# Antibody Fv design against a Bacillus YppE family protein

Target, a YppE family protein from Bacillus: MKYKELARSTELLQQYNQELGSIYDRVKQKGEPEDFFTIVKPFADKVKDEIELWEPLVLKWINQEKPKYFYKQQVENLKENITTVSVQAFFPKTGAKRFKELVRSNQYNLDSILKRINM

Starting Fv, numbered sequentially along each chain: VH: EVQLLESGPELVRLGASVKVSCKASGYTFTDYNMYWVKQSHGKSLEWIGYILPENGATSYNQKFKGKATLTVDKSSSTAFMHLNSLTSEDSAVYYCARDDETDDVYVAYAYWGQGTSVTVSS VL: DIVMTQAAPSVPVTPGESVSISCRSSKSLDFYGLPPQLYWFLQRPGQSPQLLIYRATNRHSGVPDRFSGSGSGTAFTLRISKVEAEDVGVYYCMQSMFQPDTFGGGTKLDVK

Folding the sequences together gives this model.
């Protein structure tokens, strides 16, 4: 696989995004937020660390392969959206409609990258 | 127009209980969270807790666990706060407040009730 | 718990002057570039609190543009330009980033 590291990192971000969706459902049901320093921050930090590894890999792929309809701005948007859900999932106050839209959008964009790499 | 109408002043004895109501109007009651805030005379504001009217789930400031109980009645669009085992330190004005959410922007305490004065006497 | 400190319990002002009210948090409210959940309220004598500023810098609907908020991290400021007589009351900062929500001790605007 020419883009093995990008594929691994994208799959890991996809796993995190799915975990955050499940976490939100549980947190919303109980009504209590998770503890910031023992749960939220460690999870948000590992997401941030993976995004930092992922971003140069995906930008290199875009520059080399020039994939149709996937540009630098989509990378920036995806980065912001994953970061947002990585914090917001742990708070019952987060609006469900907007949160679920972000999770779904992240899933779609991460799937799109994986599909294009495997072509 | 969003309105939060709280119940009237309460004069209650030491050791008794009181239930404060907050009648909501002008919006869909279950779409927004309800907060309760205490203000003792000459002192700042303290968050008591919130309730999610959709499912009845609550979260409390540790300071008020065992003291305050938050409930809702969806059919009357009314939130309630029950205070038990009253002492002089429970004498205060109690507010209900609603959050707001527009275009993914969360705004805490955007609308306030007029306040309910609770006076605990011996 | 996050302690919100308003060091000045009272600030004297003459109508028409500008004033700044300071608020500090015991921990940074910055988190991954997300807007800080820092709020300013005005409580006029005999009234319930009224929201003025959310997200440290955004005016709530209907709040005059002479009110402005600034700051980040642990330090925040509410500025009132051209103070009017109706601005008298107690100003509170509050954070809702980390539970429990916590309020500052208040700063009374003493209009001479």

All structures and binding effects described here were computed, not measured.

## VL and VH loops at the target surface

The first mutant was VL Y32R/Q99N. VL Y32 had packed against target A44, D45, K48 and T83 and hydrogen-bonded to D45, while VL Q99 lay against target P33. By the score, the mutant was far inferior to the starting design. It could not be placed reliably on the target, and the two replacements' effects could not be separated.

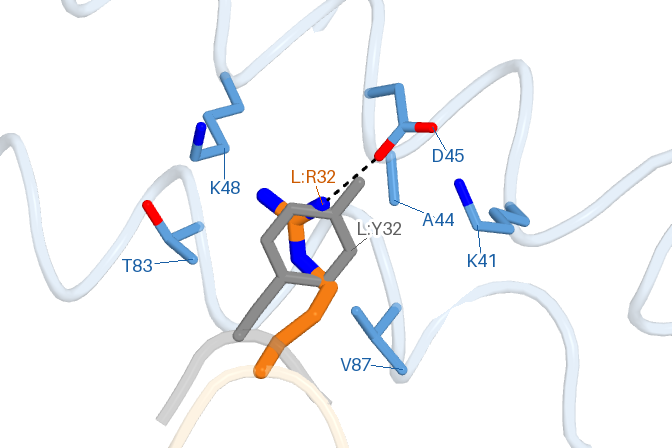
VL Y32R, old side chain gray and new one orange, with target K41, A44, D45, K48, T83 and V87 in blue. The close-ups each come from a single predicted structure, whose polar contacts are dashed; only those that persist from model to model count as bonds in the text.

VH Y35K replaced a tyrosine that only grazed target K93. It scored as far inferior, and its binding mode was uncertain. Putting one lysine beside another may have caused repulsion.

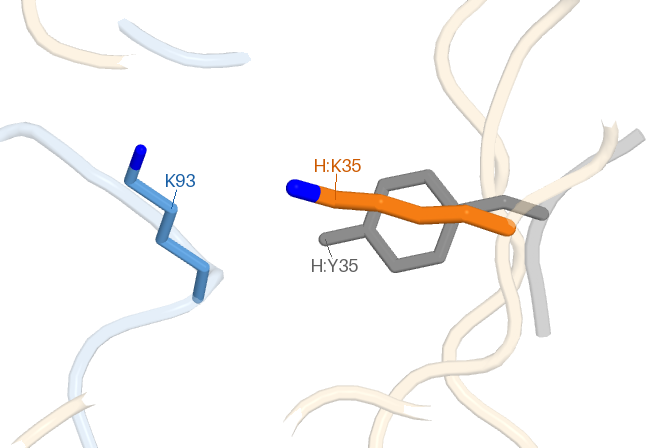
VH Y35K with target K93.

VH S59G/D104L changed a serine hydrogen-bonded to target E32 and an aspartate salt-bridged to target R98. This mutant was inferior by the score. Neither new side chain could form those bonds, but without a dependable model the cause remained open.

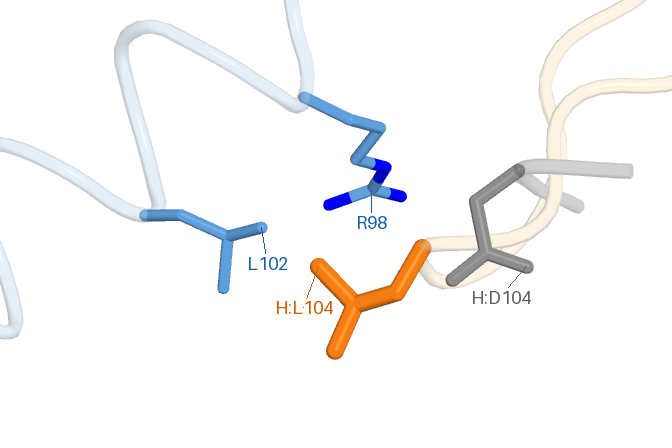
VH D104L with target R98 and L102.

VL L34, which rested on target V87, was changed in L34F. The score rated the mutant inferior. The ring reached target Q88 as well as V87, but VL F31 lost target V40 and VL Y32 lost its hydrogen bond to the target D45 backbone. The added bulk probably disturbed its neighbours in CDR-L1.

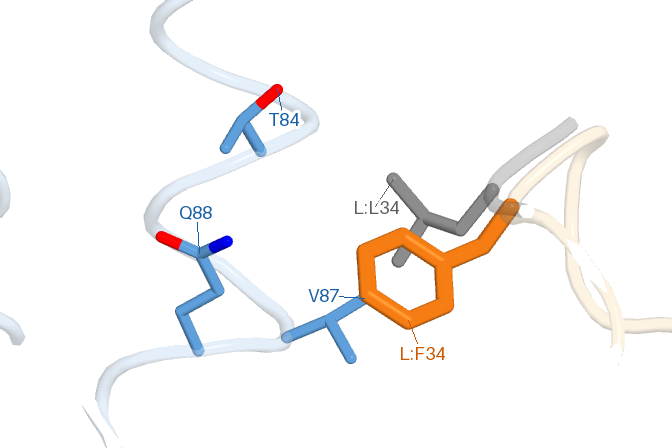
VL L34F with target T84, V87 and Q88.

In VH N33Q/S59D, the original asparagine had scarcely reached target K93, and the serine had bonded to target E32. The result was far inferior, with no trustworthy placement on the target. An aspartate beside E32 could be repelled, although the glutamine may also have contributed.

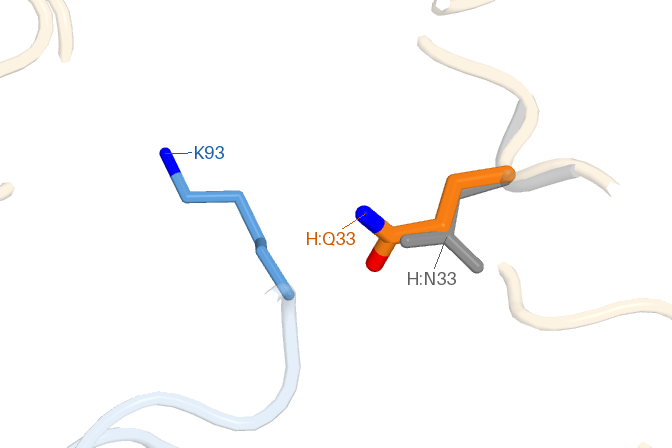
VH N33Q, laid onto the earlier design's pose, with target K93.

## CDR-H3 and the light-chain aromatic patch

VH D104G removed the side chain that paired with target R98. Superior by the score, this mutant became the current lead. The glycine made only marginal contact with R98. VL Y32 gained packing on target V87 but lost its D45 backbone bond, and VL F31 left target V40 and V87. These contacts did not explain the gain; glycine may have let CDR-H3 adopt a more comfortable shape. The salt bridge was evidently dispensable.

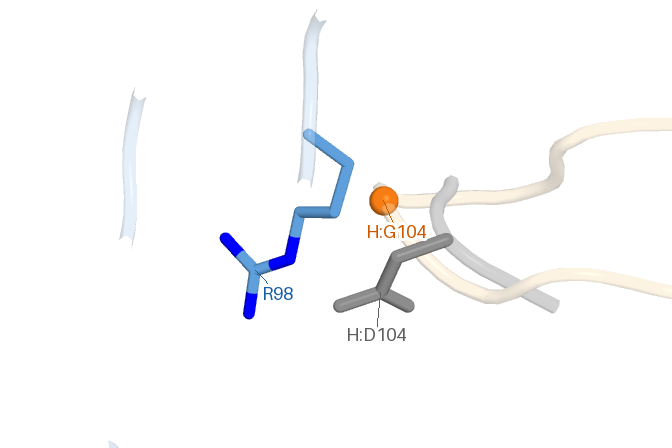
VH D104G with target R98.

VL M97F replaced a methionine lying against target F36. It was superior to the current lead and took its place, with D104G retained. The phenylalanine packed on both F36 and V87 of the target, while VL Y32 gained contact with F36 and VH Y50 with target K93. A rigid aromatic ring probably filled this hydrophobic patch better than a flexible methionine.

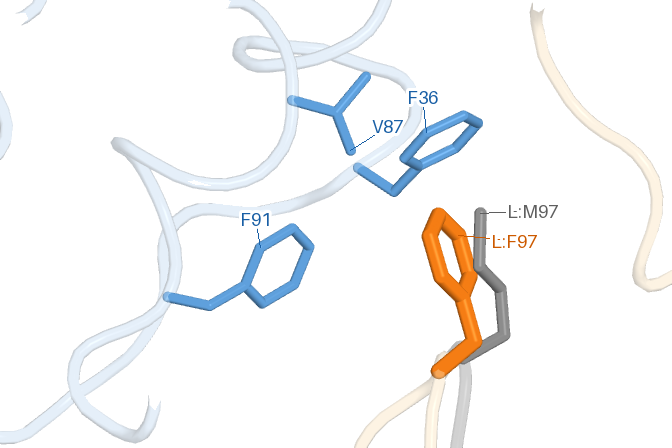
VL M97F with target F36, V87 and F91.

VL Y32R was then tested alone. By now the tyrosine packed on target F36, A44, D45, K48 and V87, with hydrogen bonds to D45 and the K41 backbone. The score placed the mutant as inferior. Arginine formed a salt bridge with D45 and still touched K48, but brought its positive charge close to K41. Although VL F31 picked up target K41, A44 and V87, this apparently could not make up for the ring's broad fit.

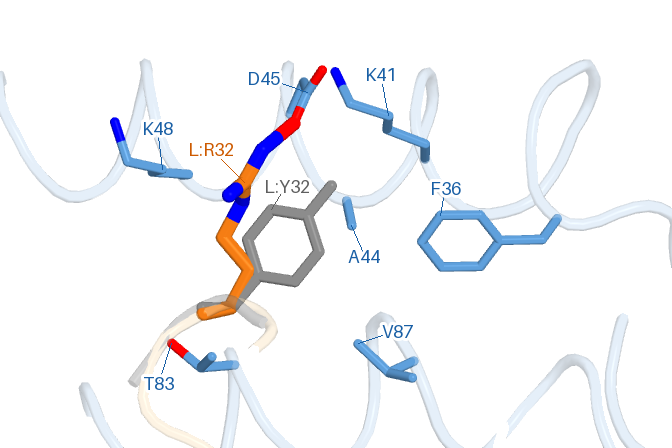
VL Y32R with target F36, K41, A44, D45, K48, T83 and V87.

VH V105E/Y106L changed a valine with no persistent target contact and a tyrosine that by then only brushed target K93. The pair proved superior and was carried forward in the current lead. VH L106 packed on target G95, VH E105 lightly touched target Q88 and R98, and VL S96 lost a backbone hydrogen bond to K93. Leucine may have nestled against the glycine, and glutamate may have suited the nearby positive charge, but neither was tested alone.

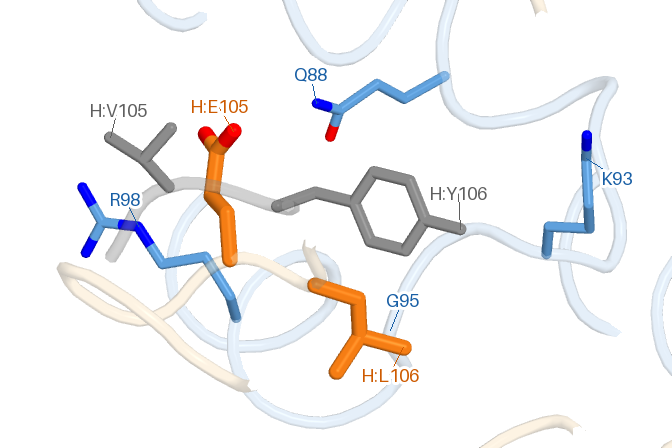
VH V105E/Y106L with target Q88, K93, G95 and R98.

VL Y32R/Q99N was tried again in this background, where the tyrosine held the same broad contacts and the glutamine touched target P33. It came out inferior to the current lead. Asparagine kept the P33 contact, arginine again paired with target D45 while crowding the charge of K41, and VH N33 lost a hydrogen bond to the target K93 backbone. The resemblance to Y32R alone pointed to the arginine as the likelier cause.

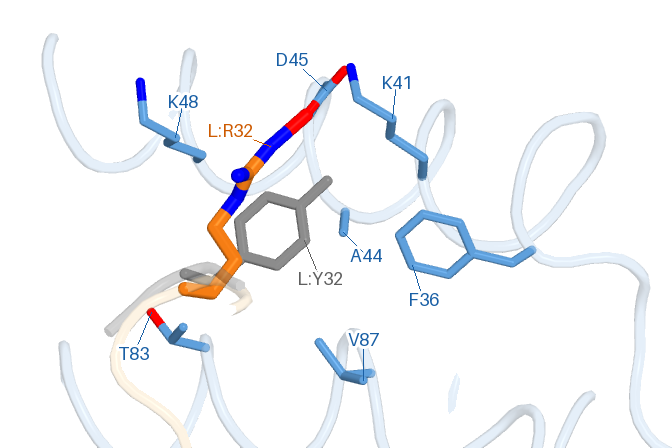
VL Y32R with target F36, K41, A44, D45, K48, T83 and V87.

## The target's lysines and helical face

VH N33E replaced the asparagine that bonded to the target K93 backbone. By the score it was far inferior. Glutamate formed a salt bridge with target K28 and packed on K93, but the asparagine's hydrogen bond was gone, as was the contact between VL Y32 and target F36. The site seemed to prefer a short, neutral amide to a new ion pair.

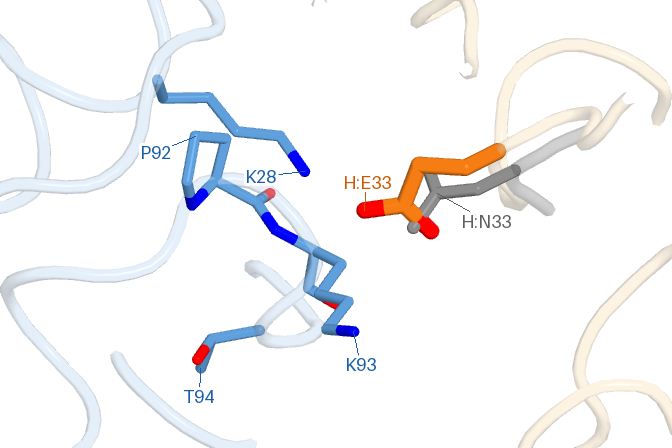
VH N33E with target K28, P92, K93 and T94.

VL Y32I put a branched aliphatic side chain in place of the tyrosine that spanned target F36, A44, D45, K48 and V87 and bonded to K41 and D45. This mutant was also far inferior. Isoleucine touched only K48, and VH L106 lost target G95, though VH L52 gained target P92. Together with the arginine mutants, this suggested that neither hydrophobicity nor charge could substitute for a flat ring bearing a hydroxyl.

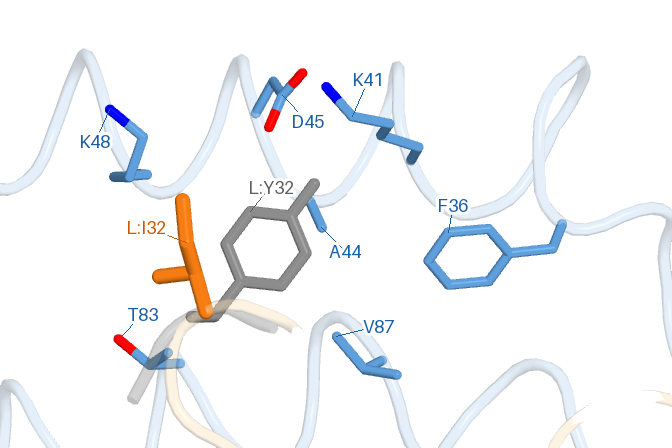
VL Y32I with target F36, K41, A44, D45, K48, T83 and V87.

VL L34M/D101E altered a leucine packed on target T84 and V87 and an aspartate salt-bridged to target K93. The score was essentially unchanged, and the current lead was kept. Both new residues reproduced the old contacts, although VL S96 lost its hydrogen bond to K93. Conserving the chemistry at both positions probably made the pair tolerable.

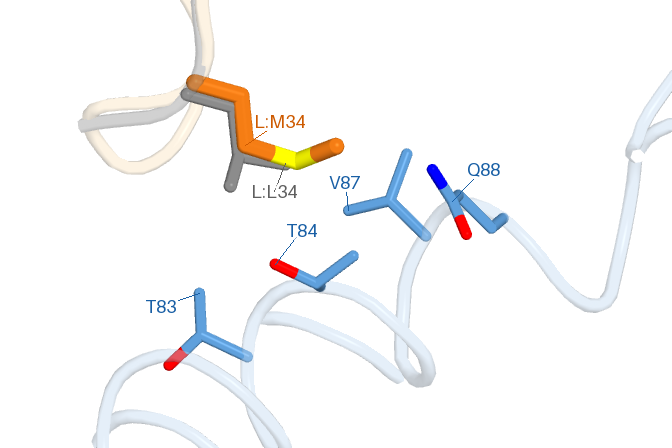
VL L34M with target T83, T84, V87 and Q88.

VH N55Y combined with VL S96F changed two small polar residues, hydrogen-bonded to the target K28 backbone and to target K93, respectively. The score marked the mutant as far inferior. Each ring packed on its lysine without the hydrogen bond. VH L106 also lost target G95, and VL Y32 lost target F36 and its K41 backbone bond. One or both bulky replacements may have shifted the wider interface.

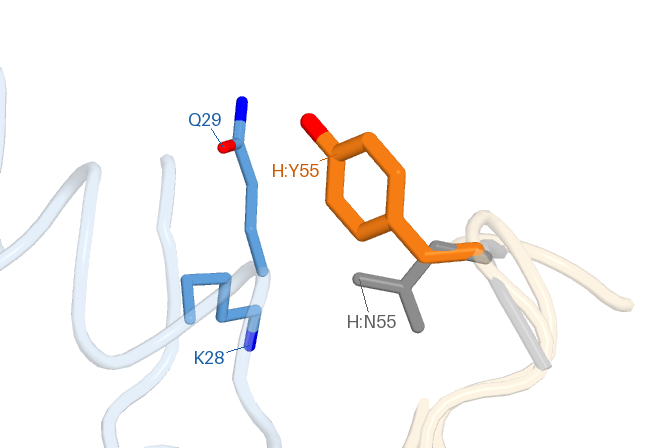
VH N55Y with target K28 and Q29.

VH N33D exchanged the amide bonded to the target K93 backbone for an acid of similar size. It was inferior to the current lead, by less than N33E had been. Aspartate also paired with target K28 and gave up the K93 bond. VH N55 and VL S96 gained hydrogen bonds, to target Q29 and K93 respectively, but VH L106 lost target G95. Since even a matching size did not suffice, the amide's ability to donate a hydrogen bond probably mattered.

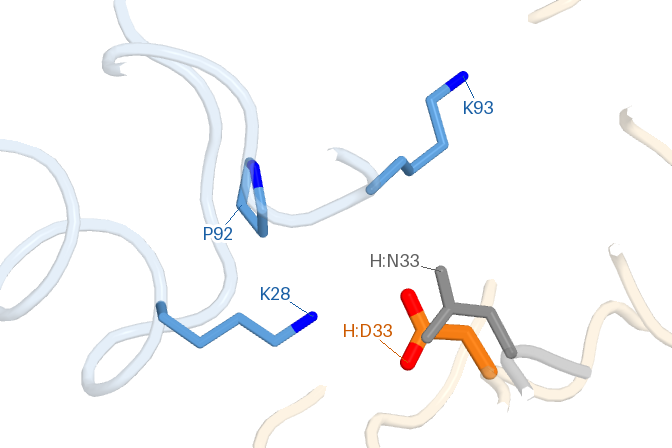
VH N33D with target K28, P92 and K93.

VL K27W/L34S replaced a lysine that just reached target F37 and the leucine on target T84 and V87. The mutant was inferior by the score. Tryptophan packed on F37, whereas serine kept no lasting contact with the target. Losing the leucine's packing may have outweighed the new ring contact, but the two effects were not separated.

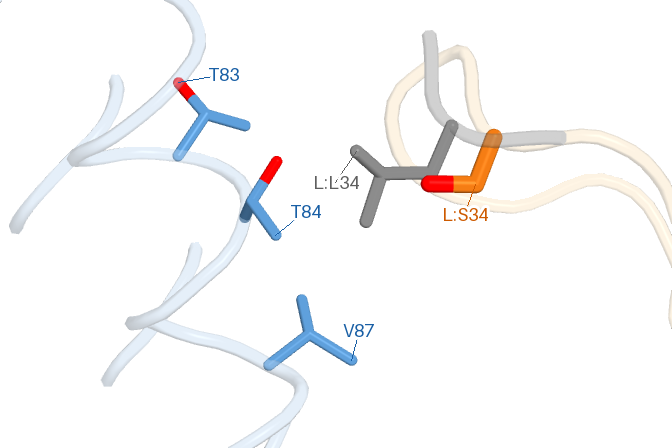
VL L34S with target T83, T84 and V87.

## The interface as a whole

The best design carried VH D104G/V105E/Y106L and VL M97F. It was far superior to the start by the score, and its interface was predicted with confidence.

Final sequence: VH: EVQLLESGPELVRLGASVKVSCKASGYTFTDYNMYWVKQSHGKSLEWIGYILPENGATSYNQKFKGKATLTVDKSSSTAFMHLNSLTSEDSAVYYCARDDETDGELVAYAYWGQGTSVTVSS VL: DIVMTQAAPSVPVTPGESVSISCRSSKSLDFYGLPPQLYWFLQRPGQSPQLLIYRATNRHSGVPDRFSGSGSGTAFTLRISKVEAEDVGVYYCMQSFFQPDTFGGGTKLDVK

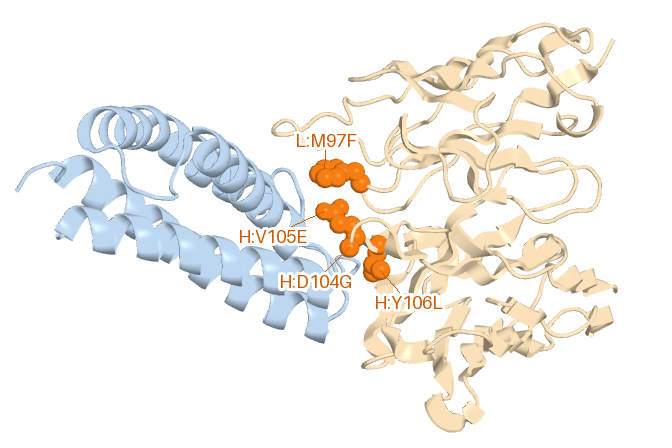
The whole final complex, with the target pale blue, the binder pale orange and side chains differing from the start as orange spheres.

The predictions favored aromatic packing around target F36, supplied by VL F31, Y32, F97 and F98, with VL F97 extending to target V87 and F91. VL 32 was best left as tyrosine, which combined broad packing with hydrogen bonds to target K41 and D45. VL 34 suited a medium-sized hydrophobic side chain against target T84 and V87.

Around target K93, they favored asparagine at VH 33, tyrosines at VH 35 and 50, serine at VL 96 and an acid at VL 101. Small polar residues at VH 55 and 59 bonded to target K28 and E32, though they were changed only in pairs. In CDR-H3, the preferred arrangement was glycine at VH 104 followed by the glutamate–leucine pair, with the leucine on target G95.

The predictions argued against positive charge beside target K41 or K93, acids at VH 33, phenylalanine at VL 34, and rings at VH 55 and VL 96 together. A salt bridge was no guarantee of better predicted binding: those added at VL 32 and VH 33 came with inferior designs, while removing the one at VH 104 with glycine gave a superior design.